A valine on a strand of the target lies at the heart of this site, with two aromatic side chains of the starting antibody resting against it and an arginine hydrogen-bonding to its backbone. The target is a colicin D domain-containing protein from Haloferacaceae, possibly just one domain of it.

Target sequence: MGDRHRNSGASTPEKFKHASDFGVSGSWNKENKQKFKRALIDHITDSDTIVIDGTYHNKPVIHLFNTVTNNNVITSQSGEFISGWALSEDQKKHITTTGDL

Starting antibody Fv: VH: DVQLQESGPSLVKPSQTLSLTCSVTGDSISIRFWSWIRKFPGNRLEYMGYVFQEDVTKYNPSLKSRISITRDTSKNQYYLDLNSVTTEDTATYYCANADLYYWGQGTLVTVSA VL: DIVLTQSPATLSVTPGNSVSLSCRASQSVGALLHWYQQKSHESPRLLIKYASTLESGIPSRFRGRGRGTRFRLSINSVETEDFGMYFCQQFRSEPRTFGGGTKLEIK

Modelled complex:
Amino acid sequence: MGDRHRNSGASTPEKFKHASDFGVSGSWNKENKQKFKRALIDHITDSDTIVIDGTYHNKPVIHLFNTVTNNNVITSQSGEFISGWALSEDQKKHITTTGDL
Amino acid sequence: DVQLQESGPSLVKPSQTLSLTCSVTGDSISIRFWSWIRKFPGNRLEYMGYVFQEDVTKYNPSLKSRISITRDTSKNQYYLDLNSVTTEDTATYYCANADLYYWGQGTLVTVSA
Amino acid sequence: DIVLTQSPATLSVTPGNSVSLSCRASQSVGALLHWYQQKSHESPRLLIKYASTLESGIPSRFRGRGRGTRFRLSINSVETEDFGMYFCQQFRSEPRTFGGGTKLEIK
């Protein structure tokens, strides 16, 4: 089954590098990991976050894109966290016209 | 290949809970999100909400705390519970998959004393 | 909520003629708008995604255009199987909302 804590998939230091886009600053530690997890949950449940069924690196994924903040969270089709960051204007255009990044 | 089928009572009394089941074949409900939509008399459609992986849900605020969407991945089914119904909840209820590409056939639920 | 206003409410057309249906949003939805067809006694069917992308299996006589607040669905040379209801639906903001529909009927 693997590691299937979707909203907590930011448990690796590599994925934490984008935490500042979600309002979480500081080093990778227990406190800041929990803040990032909460920020991801807040992102997913935000009324301006939409679900886009698309691709990432040519693989099928789910994009959870906030149209106000321009933050995008990417999960596998099973909901496992892959990555997330504030999209550039070009990335925003691409995802909102094709669903692809 | 993907098929969705609604099931449940066609008649519910006011103040009761309306409970529907969507049975899915040809796709796993453990992936993507799965939603409920209803069509009122007069052809008005309302998006009710969805359930996503880890039981993350998002509901139309118009339904507030009356709505619950849950799933059972072992049965490949997901469910609608709508509490404290009134005659205004009379509608045809549809289940649908992510991006609303596949819809069930719809089931008319009448709320009447 | 983002309100989608469809016009006309009813559109009568002789088969072979072309039509255009309007959908206007109360605020910008970008290209995050889909079009659905619902024939009598059937479930809705996706026609156009992202305002202008034809869904697989949909005849090329259907065309979507628009961005922002103004959208149109065109049907060139309407066929008898095209009669029914047409809905636009936005997913720019939650909750997702539908337009009130346009009924396409035989003249």

All structures and mutation effects described here are predictions, not measurements. Antibody residues are marked HC (heavy chain) or LC (light chain) and numbered sequentially along each chain; unmarked residues belong to the target. Each round mutates the best design so far, called the template.

The central valine is V51, and its partners are HC F33, HC Y50 and LC R96. Around them, HC K58 hydrogen-bonds to the backbone of I44, D46 and T49, CDR-H1 meets the loop at Q77 and S78, and the light chain touches the helical T96 and T97.

## Round 1: LC L32

LC L32->S, in CDR-L1, lowers predicted affinity. The leucine lies against T96, whereas the serine variant cannot be placed reliably on the target. A small polar side chain probably leaves too little surface to cover the threonine.

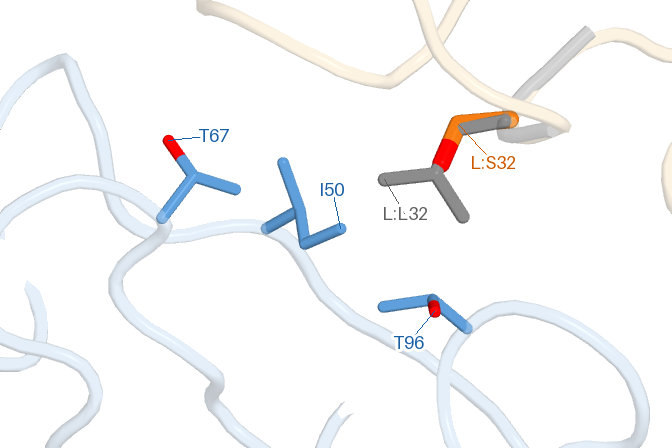
LC L32->S beside I50, T67 and T96, with the old side chain gray, the new one orange and target residues blue. These views use one predicted model apiece and draw its polar contacts as dashes; some don't hold up in repeat predictions, and the text doesn't count them.

## Round 2: HC F33 and LC Y50

HC F33->I with LC Y50->H leaves the ranking essentially unchanged, so neither is kept. The isoleucine retains V51 and adds I62, while the histidine only grazes T97, where the tyrosine rests. A gain and a loss may be cancelling.

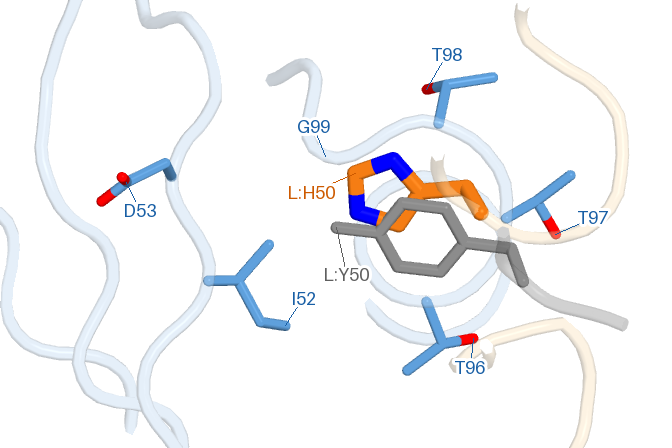
LC Y50->H near I52, D53 and T96 through G99.

## Round 3: HC E54

With HC E54->Y, in CDR-H2, the design is predicted to bind more tightly and becomes the template. The glutamate hardly reaches R4, but the tyrosine settles against R6, plausibly because aromatic rings pair well with arginine. HC F52 also gains V51, and HC Q53 trades R6 for a hydrogen bond to T75.

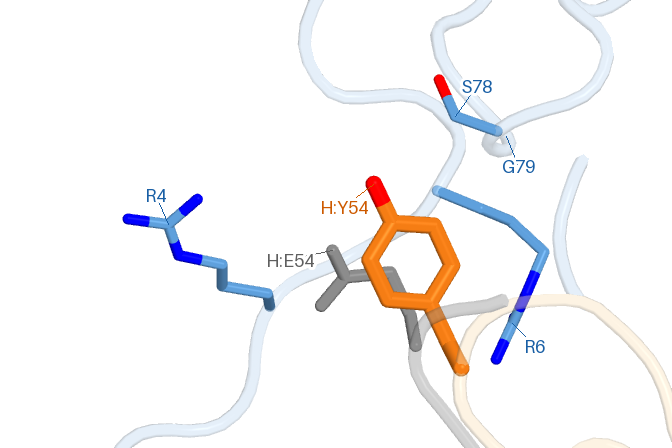
HC E54->Y with R4, R6, S78 and G79.

## Round 4: HC Q53

Next door, HC Q53->G ranks better and is carried forward. The glutamine hydrogen-bonds to T75 and the S76 backbone and leans on S78 and G79; glycine merely brushes the latter pair. Lost contacts do not explain a gain, though glycine may let CDR-H2 sit more comfortably against this target loop.

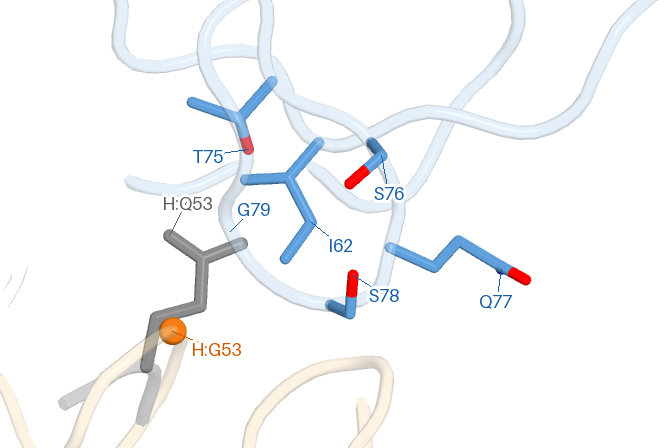
HC Q53->G beside I62 and T75 through G79.

## Round 5: LC E94

LC E94->R, in CDR-L3, is predicted to bind far more weakly. The glutamate only skims S47, T49 and I50, yet the charge reversal leaves no dependable binding mode. Those faint contacts do not account for the size of the effect.

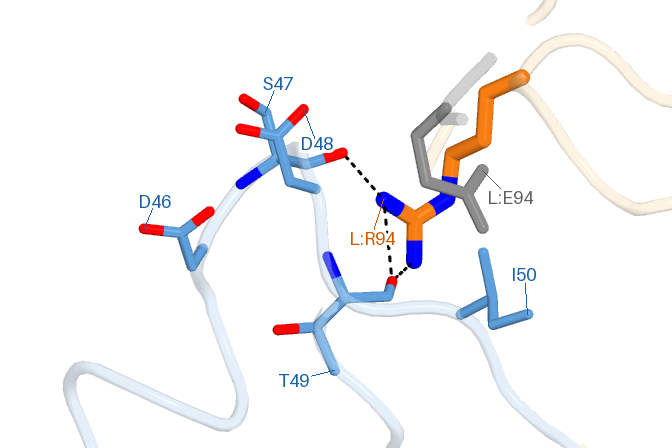
LC E94->R alongside D46 through I50.

## Round 6: LC Y50

Predicted affinity falls sharply with LC Y50->M, in CDR-L2. In the template, the tyrosine covers T96, T97 and T98, while methionine makes only glancing contact with this helix. The LC R96 bond to V51 and the HC F52 contact there also disappear, suggesting that the broad ring helps position the whole antibody.

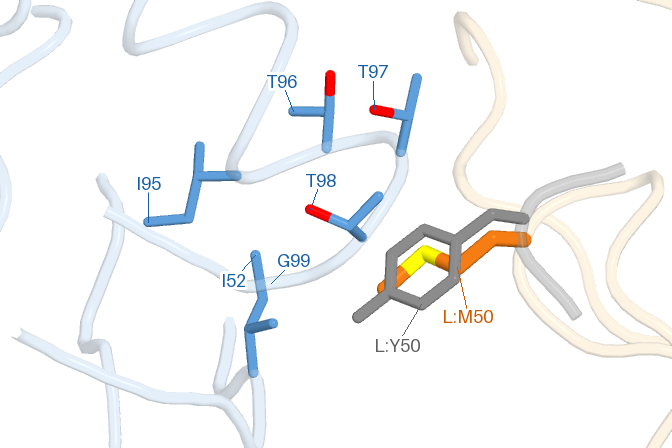
LC Y50->M facing I52 and I95 through G99.

## Round 7: LC L32 and LC F91

Together, LC L32->F and LC F91->H rank worse. The new phenylalanine keeps T96 and adds I50, F65 and T67, and the histidine firms up a marginal contact with I50. However, HC F52 leaves V51 and L64, and HC K58 loses its T49 bond. Extra light-chain contact may come at the heavy chain's expense.

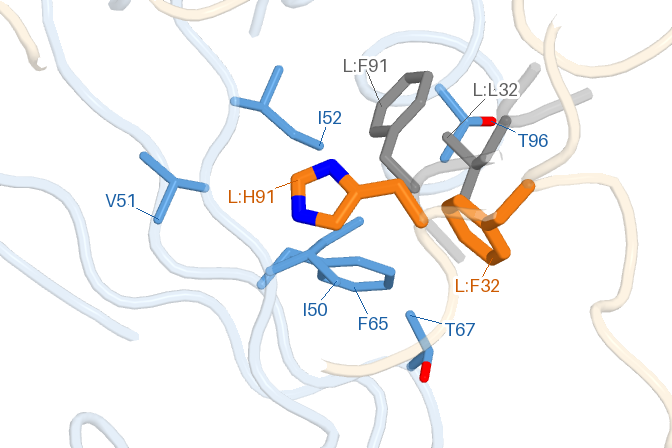
LC L32->F and LC F91->H among I50, V51, I52, F65, T67 and T96.

## Round 8: HC F33 and HC A98

HC F33->I returns, now with HC A98->V, and predicted affinity is higher; both enter the template. In CDR-H1, the isoleucine keeps V51 and exchanges D53 for I62, a natural hydrophobic partner. In CDR-H3, the valine touches D53 less than alanine does. Less nonpolar surface against that aspartate may help, but neither mutation is tested alone.

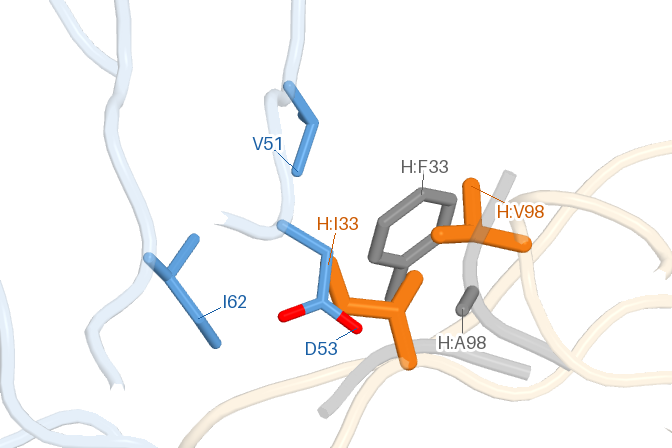
HC F33->I and HC A98->V around V51, D53 and I62.

## Round 9: HC G53 and LC S93

The pair HC G53->N and LC S93->N is predicted to bind worse. The HC asparagine presses closer to S78 and G79 and bonds to the Q77 backbone, while the LC asparagine loses a faint contact with I50. This fits a preference for glycine at HC 53, although either mutation could be responsible.

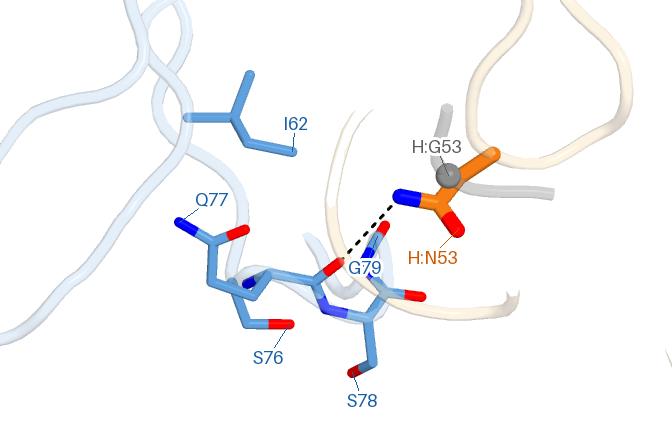
HC G53->N next to I62 and S76 through G79.

## Round 10: HC Y54 and LC Y50

HC Y54->W plus LC Y50->S gives lower predicted affinity. Tryptophan keeps R6 and reaches R4, T75 and G79, but lacks the tyrosine's hydrogen bond to E80. Serine replaces packing along T96 through G99 with a bond to the T96 backbone. The antibody shifts, and new CDR-L3 contacts apparently fail to compensate.

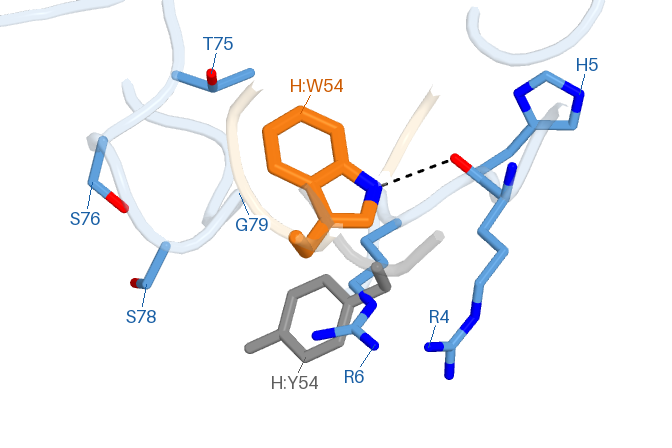
HC Y54->W with R4, H5, R6, T75 and G79.

## Round 11: LC T53

LC T53->Q makes no appreciable difference to the ranking, and the template stays. Threonine grazes T97, and glutamine grazes T97 and T98, so this CDR-L2 position appears peripheral.

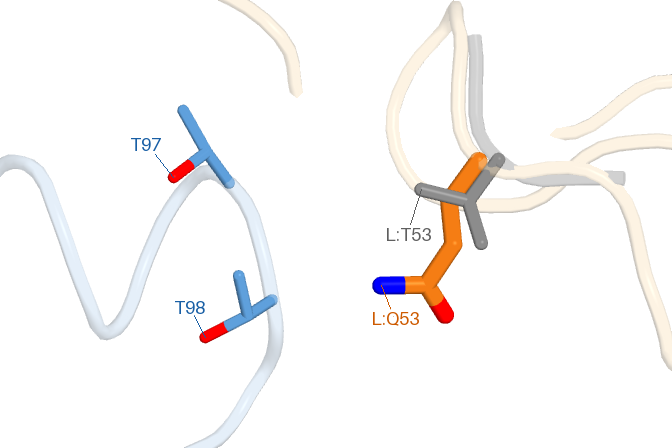
LC T53->Q near T97 and T98.

## Round 12: HC G53 and LC R96

Combining HC G53->R with LC R96->Y ranks far worse. Unlike glycine, the new arginine forms a salt bridge with D3 and bonds to the S78 backbone. The tyrosine preserves the V51 backbone bond and adds I50. These favorable-looking contacts leave the drop unexplained, though HC F52 again loses V51.

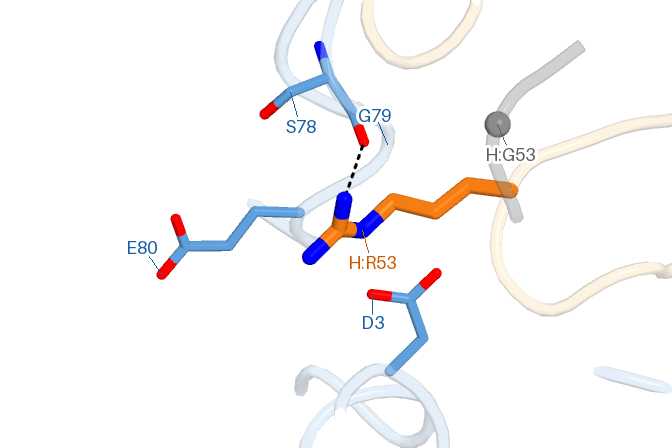
HC G53->R with D3, S78, G79 and E80.

## Round 13: LC E94

Retried on the current template, LC E94->R is again predicted to bind more weakly. Glutamate skims S47 and T49, arginine skims T45 and S47, and LC Y50 slips off G99. With so little direct contact, the glutamate may matter for the antibody's own loop shape or charge balance.

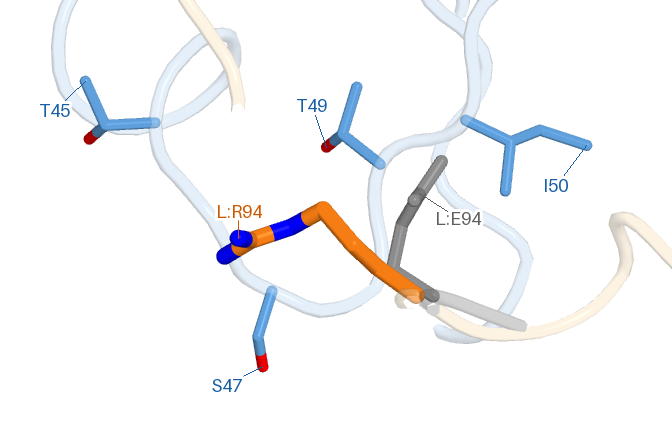
LC E94->R beside T45, S47, T49 and I50.

## Round 14: HC K58 and LC Y50

Predicted affinity is much lower with HC K58->S and LC Y50->Q, and the variant's placement becomes uncertain. Serine is probably too short to replace the lysine's bonds to the I44, D46 and T49 backbone, and glutamine has no ring to lay along T96 through G99. Their separate costs are unknown.

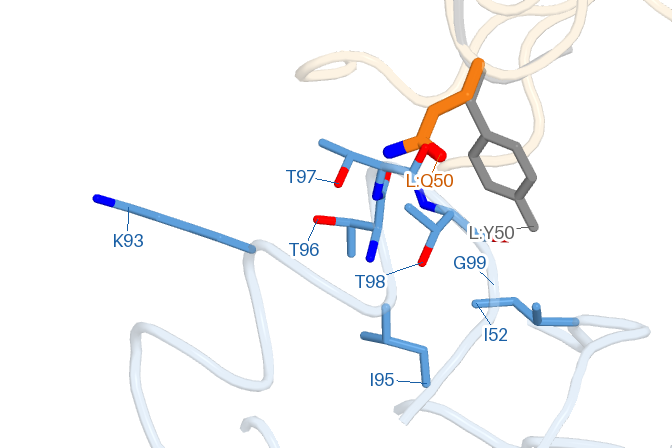
LC Y50->Q near I52, K93 and I95 through G99, with the variant overlaid on the template's pose.

## Round 15: LC G30 and LC R92

LC G30->Q with LC R92->G is predicted to bind better, and both are kept. Glutamine reaches T96 from a previously unengaged position, while removing the arginine gives up a hydrogen bond to T67. LC A31 gains a backbone-to-backbone bond with T96 and LC L32 reaches I52, although LC Y50 leaves T96 and HC I33 leaves V51. The pair may let CDR-L1 settle closer to the helix.

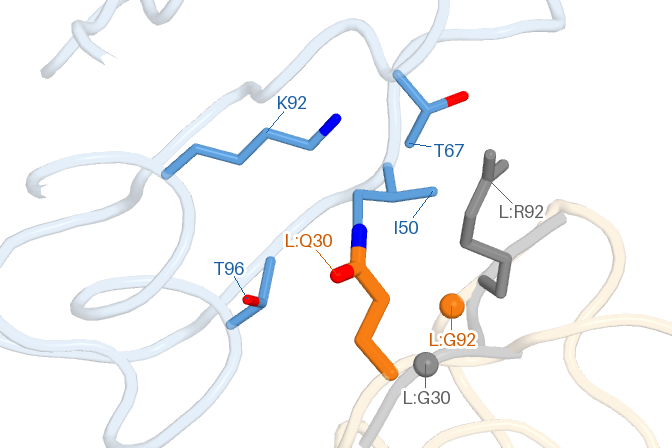
LC G30->Q and LC R92->G with I50, T67, K92 and T96.

## Round 16: LC F91 and LC E94

LC F91->S with LC E94->R ranks much worse. In the template, the phenylalanine lightly borders I50 through I52 and the glutamate now rests on I50; the variant has no reliable placement. The arginine's earlier results make it a suspect, but losing the ring could also contribute.

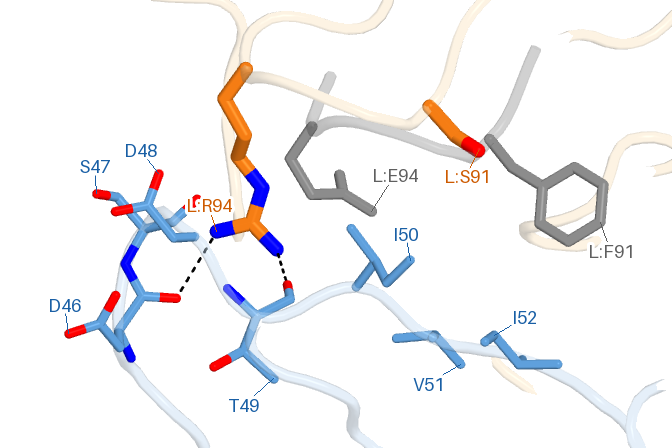
LC F91->S and LC E94->R along D46 through I52.

## The resulting design

The best design is the round 15 template, which ranks far above the start and has a confidently predicted interface. It carries HC F33->I, HC Q53->G, HC E54->Y, HC A98->V, LC G30->Q and LC R92->G.

Final sequence: VH: DVQLQESGPSLVKPSQTLSLTCSVTGDSISIRIWSWIRKFPGNRLEYMGYVFGYDVTKYNPSLKSRISITRDTSKNQYYLDLNSVTTEDTATYYCANVDLYYWGQGTLVTVSA VL: DIVLTQSPATLSVTPGNSVSLSCRASQSVQALLHWYQQKSHESPRLLIKYASTLESGIPSRFRGRGRGTRFRLSINSVETEDFGMYFCQQFGSEPRTFGGGTKLEIK

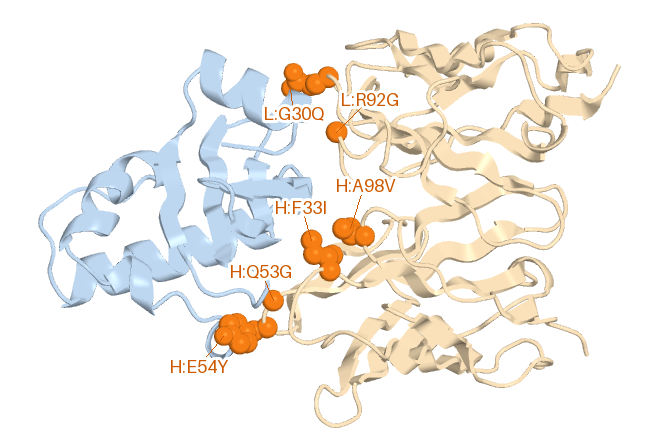
The final complex, with the target pale blue, the antibody pale orange and mutated side chains as orange spheres.

## What this target wants

The predictions favor hydrophobic cover over the target's strands, with HC I33, HC Y50 and HC F52 sharing V51, I62 and L64. Long hydrogen-bond donors, HC K58 and LC R96, hold the nearby target backbone, though neither is mutated alone.

On the flanks, they favor tyrosines: HC Y54 against R4 through R6 and E80, and LC Y50 along T97 through G99. Around T96, the preferred arrangement is leucine at LC 32, with glutamine at LC 30 paired with glycine at LC 92. Glycine is also preferred at HC 53, facing S78 and G79.

The predictions argue against arginine at LC 94, serine at LC 32 and removing the ring at LC 50. They also caution against adding contacts for their own sake, since several variants that gain hydrogen bonds or salt bridges still rank worse.